# Binder replacements against an Asn/Gln amidotransferase domain-containing protein

The target is an Asn/Gln amidotransferase domain-containing protein from Candidatus Gottesmanbacteria.

Target sequence: MLLNKLREDMTAALKKGDKTTLSVLRYVLSELNYSAIDKRGELTDEEIIKLLYKEIKKRQEAILLYRQGKREELAEKESKEIDIIKQYLPAQIPDREIIIVIDEVLESLNQAGSGQAGENHPGKIIGAVLAKLKGNADGSRVAVLVKERIK

Starting minibinder sequence: MSEEEKFRRLRAARNFEEKLEIFDEFTDEHQEEFEAIHSGDLSEETRARLAELLRIYREIRSEHYARRIREAAAQ

A model of the two together, with the target as the first chain:
């Protein structure tokens, strides 16, 4: 499903002459094709989303280096590419809503007798929170919020 | 244009822009083969050829990207 949308939008970008979107989608699709060859099968939307986050991270790192070199125009180009890729990611849940889910998980663990006695396992909490959010939040973002909340 | 001819052109290309044009052209011309990658319905020979093309493309983009970053950082 997500793969088909990426292909359709690439075709649309070609017809509109949207060179920036076309370049980004061609690159993303080439990486997805490589991953599918390696897997020997169809990628799931979750696998595609993971790749999209990796591509965003690469561009974020490039932005830092371009700004250190005072090449703001290149940093802005990378930022526009990130904005394009973000359109295919699930809607980001606000931190406030993530925190509500964290508190729900913590309350559930207390009622189950797991206790908050000492160092509750952050990984257990993070996993439960991610399961409740059904993939609608980045795992590293959830991990940061969980660690802040339980300290 | 055949895959063998695309490989020959790719090796002969002098710069990143030429290599990118060749790869984009190949992708556009062979859309059905690239779609078949995701279905997993490829002969092992075709899979190996497409994997090599995509690996080359990845290397070209990665090297070009790294060069641009190094040049920007050197200013």
């Amino acid at each position: 499903m997500l793969l088909n949308k990426l292909r359709e939008d690439m075709t649309a970008a070609l017809k509109k002459g949207d060179k920036t979107t076309l370049s980004v989608l061609r690159y993303v699709l080439s990486e997805l094709n490589y991953s599918a060859i390696d897997k020997r099968g169809e990628l799931t939307d979750e696998e595609i989303i993971k790749l999209l986050y990796k591509e965003i991270k690469k561009r974020q790192e490039a932005i830092l280096l371009y700004r250190q070199g005072k090449r703001e125009e290149l940093a802005e180009k990378e930022s526009k590419e990130i904005d394009i890729i973000k359109q295919y990611l699930p809607a980001q849940i606000p931190d406030r809503e993530i925190i509500i889910v964290i508190d729900e998980v913590l309350e559930s663990l207390n009622q189950a007798g797991s206790g908050q006695a000492g160092e509750n396992h952050p990984g257990k909490i993070i996993g439960a929170v991610l399961a409740k959010l059904k993939g609608n939040a980045d795992g590293s973002r959830v991990a940061v919020l969980v660690k802040e909340r339980i300290k | 244009m055949s895959e063998e001819e695309k490989f020959r052109r790719l090796r002969a290309a002098r710069n990143f822009e030429e290599k990118l044009e060749i790869f984009d052209e190949f992708t556009d011309e062979h859309q059905e083969e690239f779609e078949a990658i995701h279905s997993g319905d490829l002969s092992e020979e075709t899979r190996a050829r497409l994997a090599e093309l995509l690996r080359i493309y990845r290397e070209i983009r990665s090297e070009h990207y790294a060069r641009r970053i190094r040049e920007a950082a050197a200013q």

All structures and changes in binding described here are computed predictions, not measurements.

## 1. Positions 35, 40 and 51

The first mutant changes the binder's Glu35 to Asp, Gly40 to Tyr and Ala51 to Leu. Glu35 rests against target Arg7 and Ala51 against target Ile37, while Gly40, in a loop, has no regular partner.

It scores far below the starting design, which remains the current lead. No reliable complex emerges, so the cause is uncertain, though two small residues become bulky and may crowd the interface.

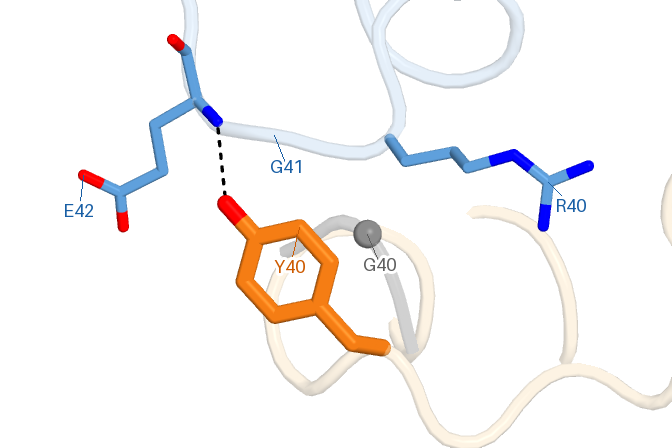
Gly40 to Tyr near target Arg40, Gly41 and Glu42, with the old side chain gray, the new one orange and target residues blue. Dashes in these pictures mark polar contacts in a single prediction; the text goes by what most predictions agree on, which may be fewer bonds.

## 2. Positions 27, 31 and 68

Thr27 goes to Ile, Gln31 to Ile and Arg68 to Met. Thr27 has no steady contact, Gln31 grazes target Met10, and Arg68 lies near the likewise positive target Lys77.

This mutant is a better predicted binder and becomes the current lead. Met68 packs against target Tyr66 and Leu74, while neither isoleucine finds a lasting partner. Trading charge repulsion for hydrophobic contact plausibly helps, although Met68 is not tested alone.

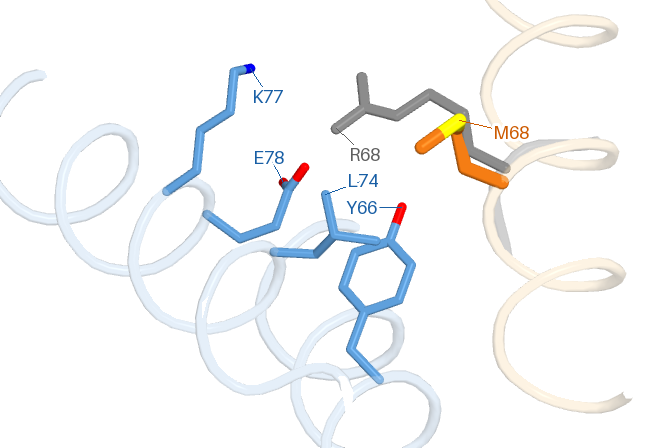
Arg68 to Met beside target Tyr66, Leu74, Lys77 and Glu78.

## 3. Positions 44, 58 and 69

The replacements, all in the binder's third helix, are Glu44 to Asp, Arg58 to Ala and Ile69 to Phe. Glu44 forms a salt bridge with target Arg40, Arg58 pairs with target Glu31 and touches Tyr34, and Ile69 meets target Leu65 and Tyr66.

The set is predicted to be strongly deleterious and is dropped. The binder cannot be placed with confidence; a shortened acid, a gap at 58 or an oversized ring at 69 could each contribute.

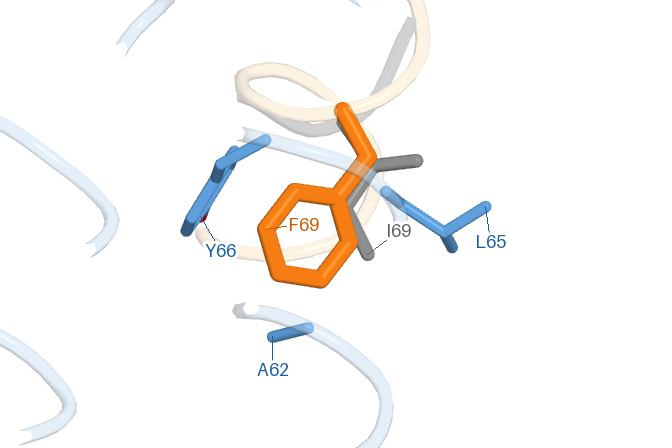
Ile69 to Phe, laid onto the earlier design's pose, near target Ala62, Leu65 and Tyr66.

## 4. Positions 35, 58 and 73

Glu35 changes to Asn, Arg58 to Leu and Ala73 to Ile. Glu35 lies against target Arg7, Arg58 engages target Glu31 and Tyr34, and Ala73 has no consistent contact.

The mutant scores above the current lead and succeeds it. Asn35 adds a backbone hydrogen bond with target Arg7, Leu58 packs among target Tyr27, Ser30, Glu31 and Tyr34, and Ile73 reaches target Leu65, Tyr66 and Gly69. Broader packing may outweigh the lost salt bridge at 58.

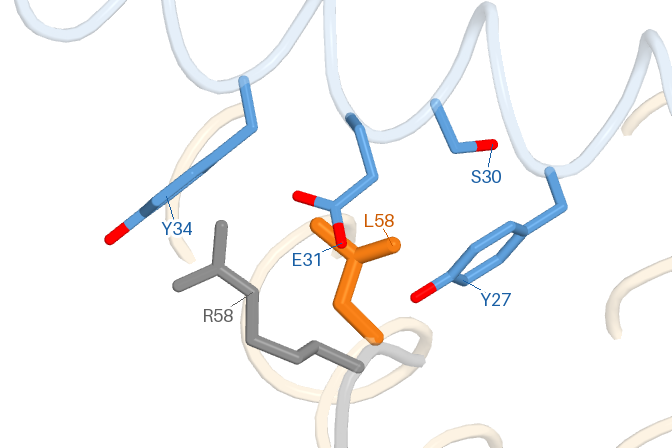
Arg58 to Leu among target Tyr27, Ser30, Glu31 and Tyr34.

## 5. Positions 35 and 72

Here Asn35 becomes Leu and Ala72 becomes Met. Both old residues combine packing with a backbone hydrogen bond: Asn35 with target Arg7, and Ala72 with target Arg71, alongside Tyr66.

The result is a poorer predicted binder and is not kept. Leu35 preserves the listed interactions, while Met72 adds target Gly69 and Leu74 but loses the hydrogen bond. The extra bulk may hold the end of the helix away from the target loop.

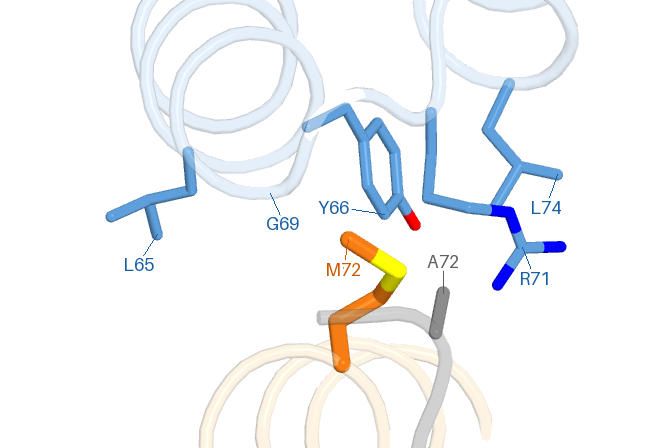
Ala72 to Met near target Tyr66, Gly69, Arg71 and Leu74.

## 6. Positions 54, 69 and 72

This mutant carries Leu54 to Val, Ile69 to Leu and Ala72 to Leu. Leu54 covers target Ser30, Asn33 and Tyr34; Ile69 covers target Ala62, Leu65 and Tyr66; Ala72 sits against target Tyr66 and Arg71.

It scores well below the current lead, which stands. Val54 retains only target Ser30, Leu69 loses target Ala62, and Leu72 lacks the backbone hydrogen bond. All three remain hydrophobic, suggesting that shape matters as well as chemistry.

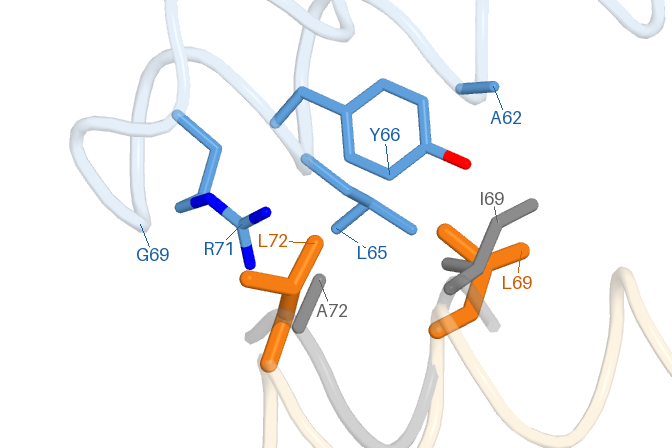
Ala72 to Leu and Ile69 to Leu near target Ala62, Leu65, Tyr66 and Arg71, with the old binder laid onto the new pose.

## 7. Positions 37, 39 and 47

The binder's Ile37 goes to Ala, Ser39 to Trp and Arg47 to Asp. Ile37 touches target Asn33 and Ile37, Ser39 has no stable partner, and Arg47 is close to the positive target Arg40.

A large deleterious effect is predicted, and the mutant is discarded without a trustworthy pose. Lost packing at 37 or crowding by tryptophan may overwhelm any relief of repulsion at 47.

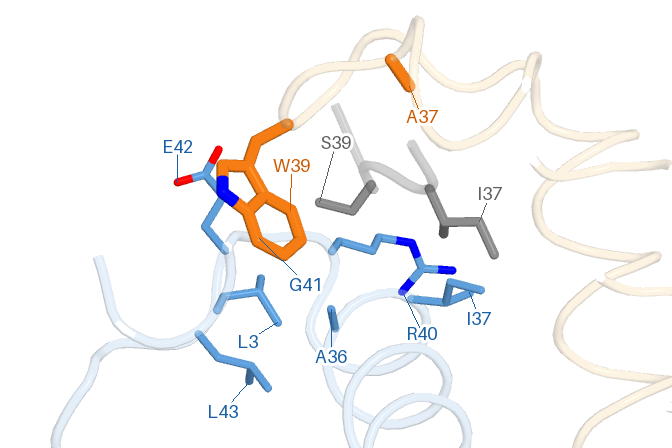
Ser39 to Trp and Ile37 to Ala, laid onto the earlier design's pose, near target Ala36, Ile37, Arg40 and Glu42.

## 8. Positions 24, 31 and 51

Asp24 changes to Gln, Ile31 to Lys and Ala51 to Val. Asp24 is salt-bridged to target Arg26, Ile31 now lies on target Met10, Thr11 and Leu14, and Ala51 meets target Tyr34 and Ile37.

This is a much poorer predicted binder, so the current lead is retained. Its placement is uncertain. Possible causes include a removed ion pair, a charge facing a largely nonpolar patch, and added bulk at 51, as in mutant 1.

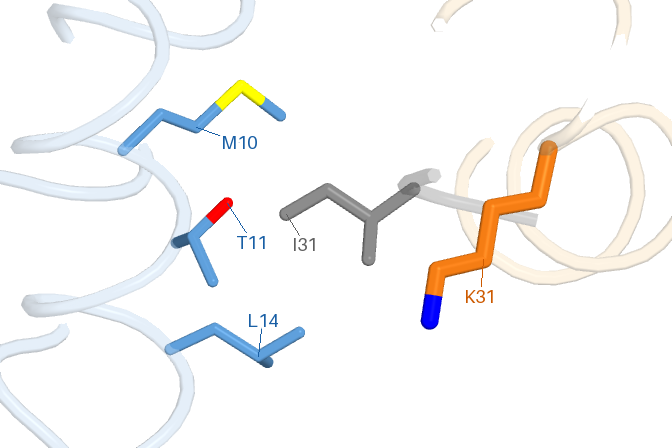
Ile31 to Lys, laid onto the earlier design's pose, near target Met10, Thr11 and Leu14.

## 9. Positions 38, 51 and 61

His38 becomes Gln, Ala51 becomes Gly and Arg61 becomes His. His38 only brushes target Arg7 and Glu42, Ala51 contacts target Tyr34 and Ile37, and Arg61 rests on target Tyr27 near the like-charged Arg26.

Together these are predicted to be beneficial and are carried forward. Gln38 packs against target Leu3, Asn33, Ala36 and Glu42, hydrogen-bonding to target Asn33 and the Leu43 backbone. His61 keeps target Tyr27 without the repulsion, and Gly51 makes only slight contact. New hydrogen bonds, reduced charge and extra room may all contribute.

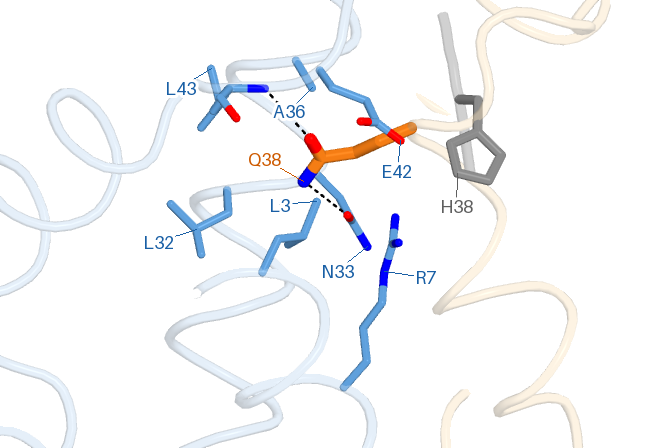
His38 to Gln among target Leu3, Asn33, Ala36, Glu42 and Leu43.

## 10. Positions 38, 54 and 57

The replacements are Gln38 to Trp, Leu54 to Phe and Tyr57 to Arg. Gln38 hydrogen-bonds to target Asn33 and Leu43, Leu54 spans target Ser30, Asn33 and Tyr34, and Tyr57 also touches target Ser30.

Scoring far below the current lead, the mutant is set aside. No dependable binding mode is found, perhaps because two large rings enter sites that smaller side chains already fill.

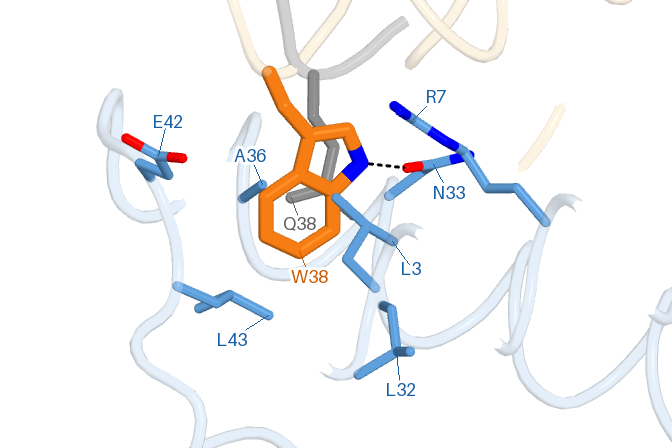
Gln38 to Trp near target Leu3, Asn33, Ala36 and Leu43.

## 11. Positions 24, 47 and 50

Asp24 goes to His, Arg47 to Tyr and Leu50 to Phe. Asp24 pairs with target Arg26, Arg47 lies against target Ile37 and the positive Arg40, and Leu50 grazes target Ile37.

The combination is predicted to be neutral and is not adopted. His24 hydrogen-bonds to target Arg26, Tyr47 packs on target Arg40, and Phe50 remains marginal. Losing a salt bridge and removing a repulsion may roughly cancel.

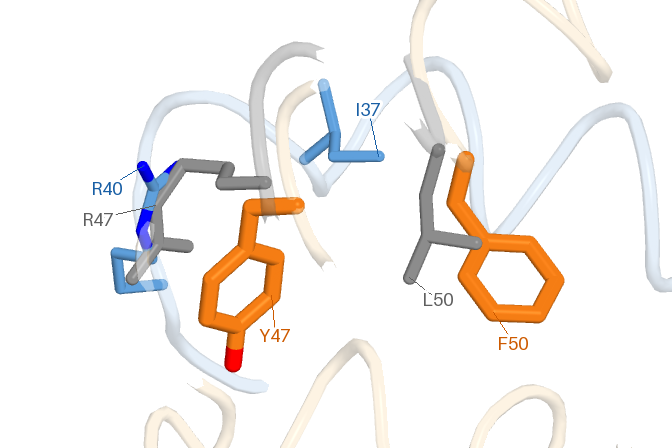
Arg47 to Tyr and Leu50 to Phe beside target Ile37 and Arg40.

## 12. Positions 6 and 63

Lys6, in the binder's first helix, changes to Leu, and Glu63, in the third, to Arg. Neither has a steady target contact.

The mutant scores above the current lead and takes its place. Both new residues also lack partners, so direct contacts do not explain the result. Elsewhere, Asn35 gains a hydrogen bond to target Asn33 and Gln38 a backbone one to target Glu42, hinting at an indirect shift.

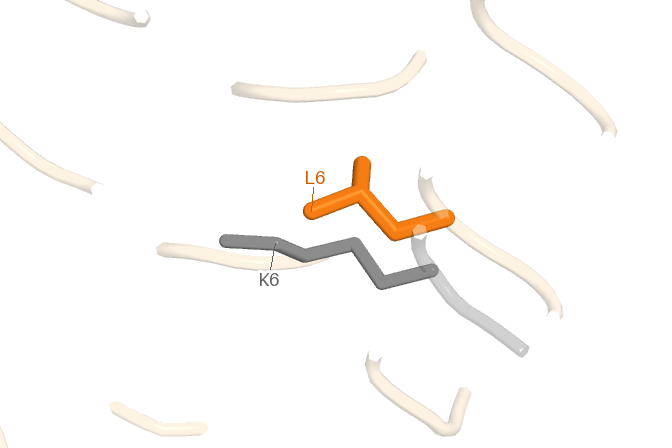
Lys6 to Leu, with no target residue close enough to be drawn.

## 13. Positions 35 and 58

Asn35 becomes Thr and Leu58 becomes Ile. Asn35 hydrogen-bonds with target Arg7 and Asn33, while Leu58 contacts target Tyr27, Ser30, Glu31 and Tyr34.

It scores about level with the current lead, which is kept. Ile58 holds the same partners, suggesting that either isomer fits. Thr35 keeps target Arg7 but not Asn33, and Gln38 loses its hydrogen bonds; renewed packing on target Thr11 and Leu14 may compensate.

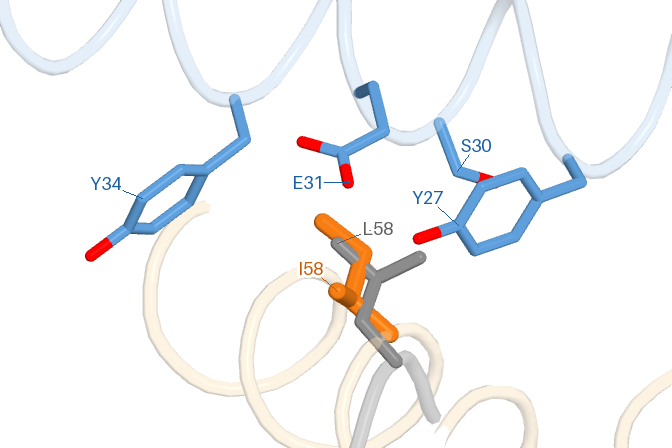
Leu58 to Ile among target Tyr27, Ser30, Glu31 and Tyr34.

## 14. Positions 28, 35 and 72

This mutant combines Asp28 to Glu, Asn35 to Leu and Ala72 to Ile. Asp28 pairs with target Arg26, Asn35 with target Arg7 and Asn33, and Ala72 touches target Tyr66 and Arg71.

It is a far poorer predicted binder and goes no further. Glu28 keeps the salt bridge and Ile72 adds target Gly69, but Leu35 loses the bond to target Asn33, and Gln38 releases target Glu42 and Leu43. As in mutant 5, leucine at 35 accompanies bulk at 72, so either may be responsible.

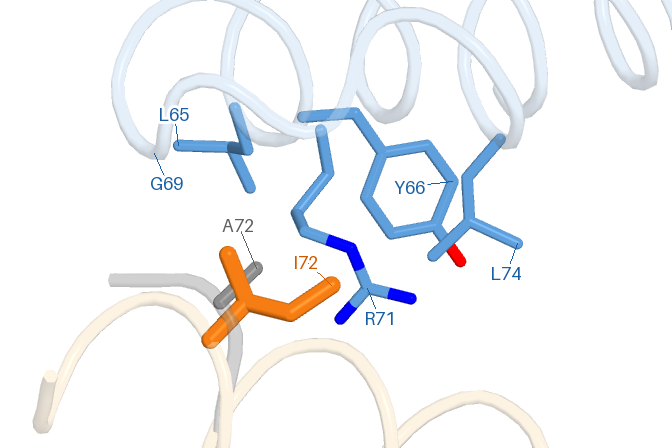
Ala72 to Ile near target Tyr66, Gly69 and Arg71.

## 15. Positions 24, 37 and 72

The binder's Asp24 goes to Glu, Ile37 to Leu and Ala72 to Leu. They contact, respectively, target Arg26, target Asn33 and Ile37, and target Tyr66 and Arg71.

These replacements are predicted to be deleterious and are dropped. Each keeps its partners, but the binder's Tyr65 loses target Lys58 and Ala62, and Leu58 loses target Ser30. A larger residue at 72 may displace the third helix.

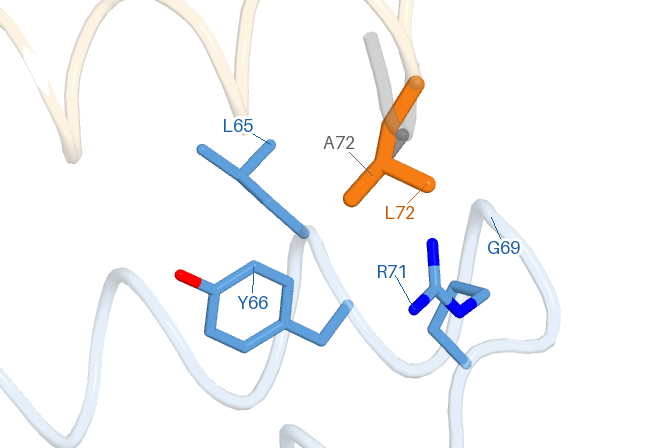
Ala72 to Leu near target Leu65, Tyr66 and Arg71.

## 16. Positions 27 and 38

Ile27 changes to Leu and Gln38 back to His. Ile27 lies on target Arg26, and Gln38 hydrogen-bonds to target Asn33, Glu42 and Leu43.

The predicted effect is neutral, leaving the current lead in place. Leu27 keeps target Arg26, while His38 touches target Leu3 and hydrogen-bonds to Arg7 instead. Histidine seems to offer a workable alternative, which cautions against crediting mutant 9 to glutamine alone.

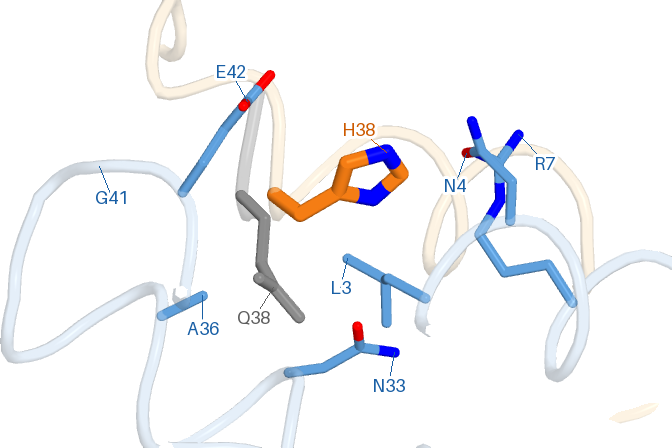
Gln38 to His near target Leu3, Arg7, Asn33 and Glu42.

## What the predictions favor

The best design is mutant 12, which includes the replacements of mutants 2, 4 and 9 and is a far better predicted binder than the start.

Final sequence: MSEEELFRRLRAARNFEEKLEIFDEFIDEHIEEFNAIQSGDLSEETRARLGELLRIYLEIHSRHYARMIREAIAQ

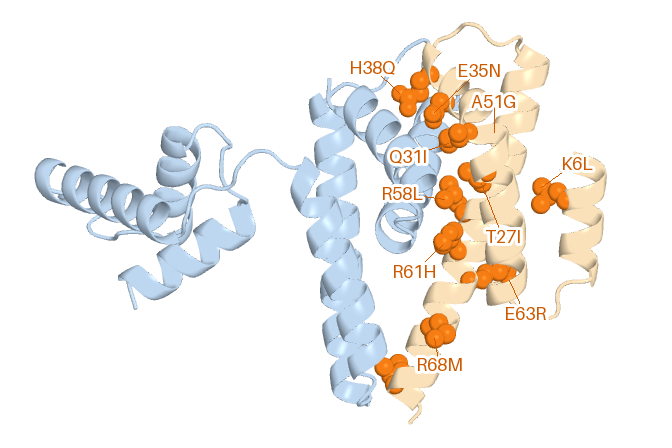
The final complex, with the target pale blue, the binder pale orange and side chains that differ from the start as orange spheres.

Since replacements come in groups, the preferences at individual positions are inferences. Along the binder's third helix, the predictions favor close-fitting hydrophobic residues. Leu54 and Leu or Ile at 58 cover the target surface around Ser30 and Tyr34, while Met68, Ile69 and Ile73 cover the patch formed by target Leu65, Tyr66 and Leu74. The binder's Tyr65 adds a hydrogen bond to target Glu78.

In the second helix, they favor polar residues at 35 (Asn or Thr) and 38 (Gln or His), facing target Arg7 and Asn33, with Ile31 and Ile37 supplying nonpolar contact. Acids at binder positions 24, 28 and 44 complement target Arg26 and Arg40, and the best design has shed the positive charges at 61 and 68.

Bulk at 51 and 72 is best avoided, as every mutant with a residue larger than alanine at either position is a poorer predicted binder. The predictions also count against leucine at 35, large rings at 38, 54 and 69, and replacements that shrink the packing residues at 37, 54 and 58.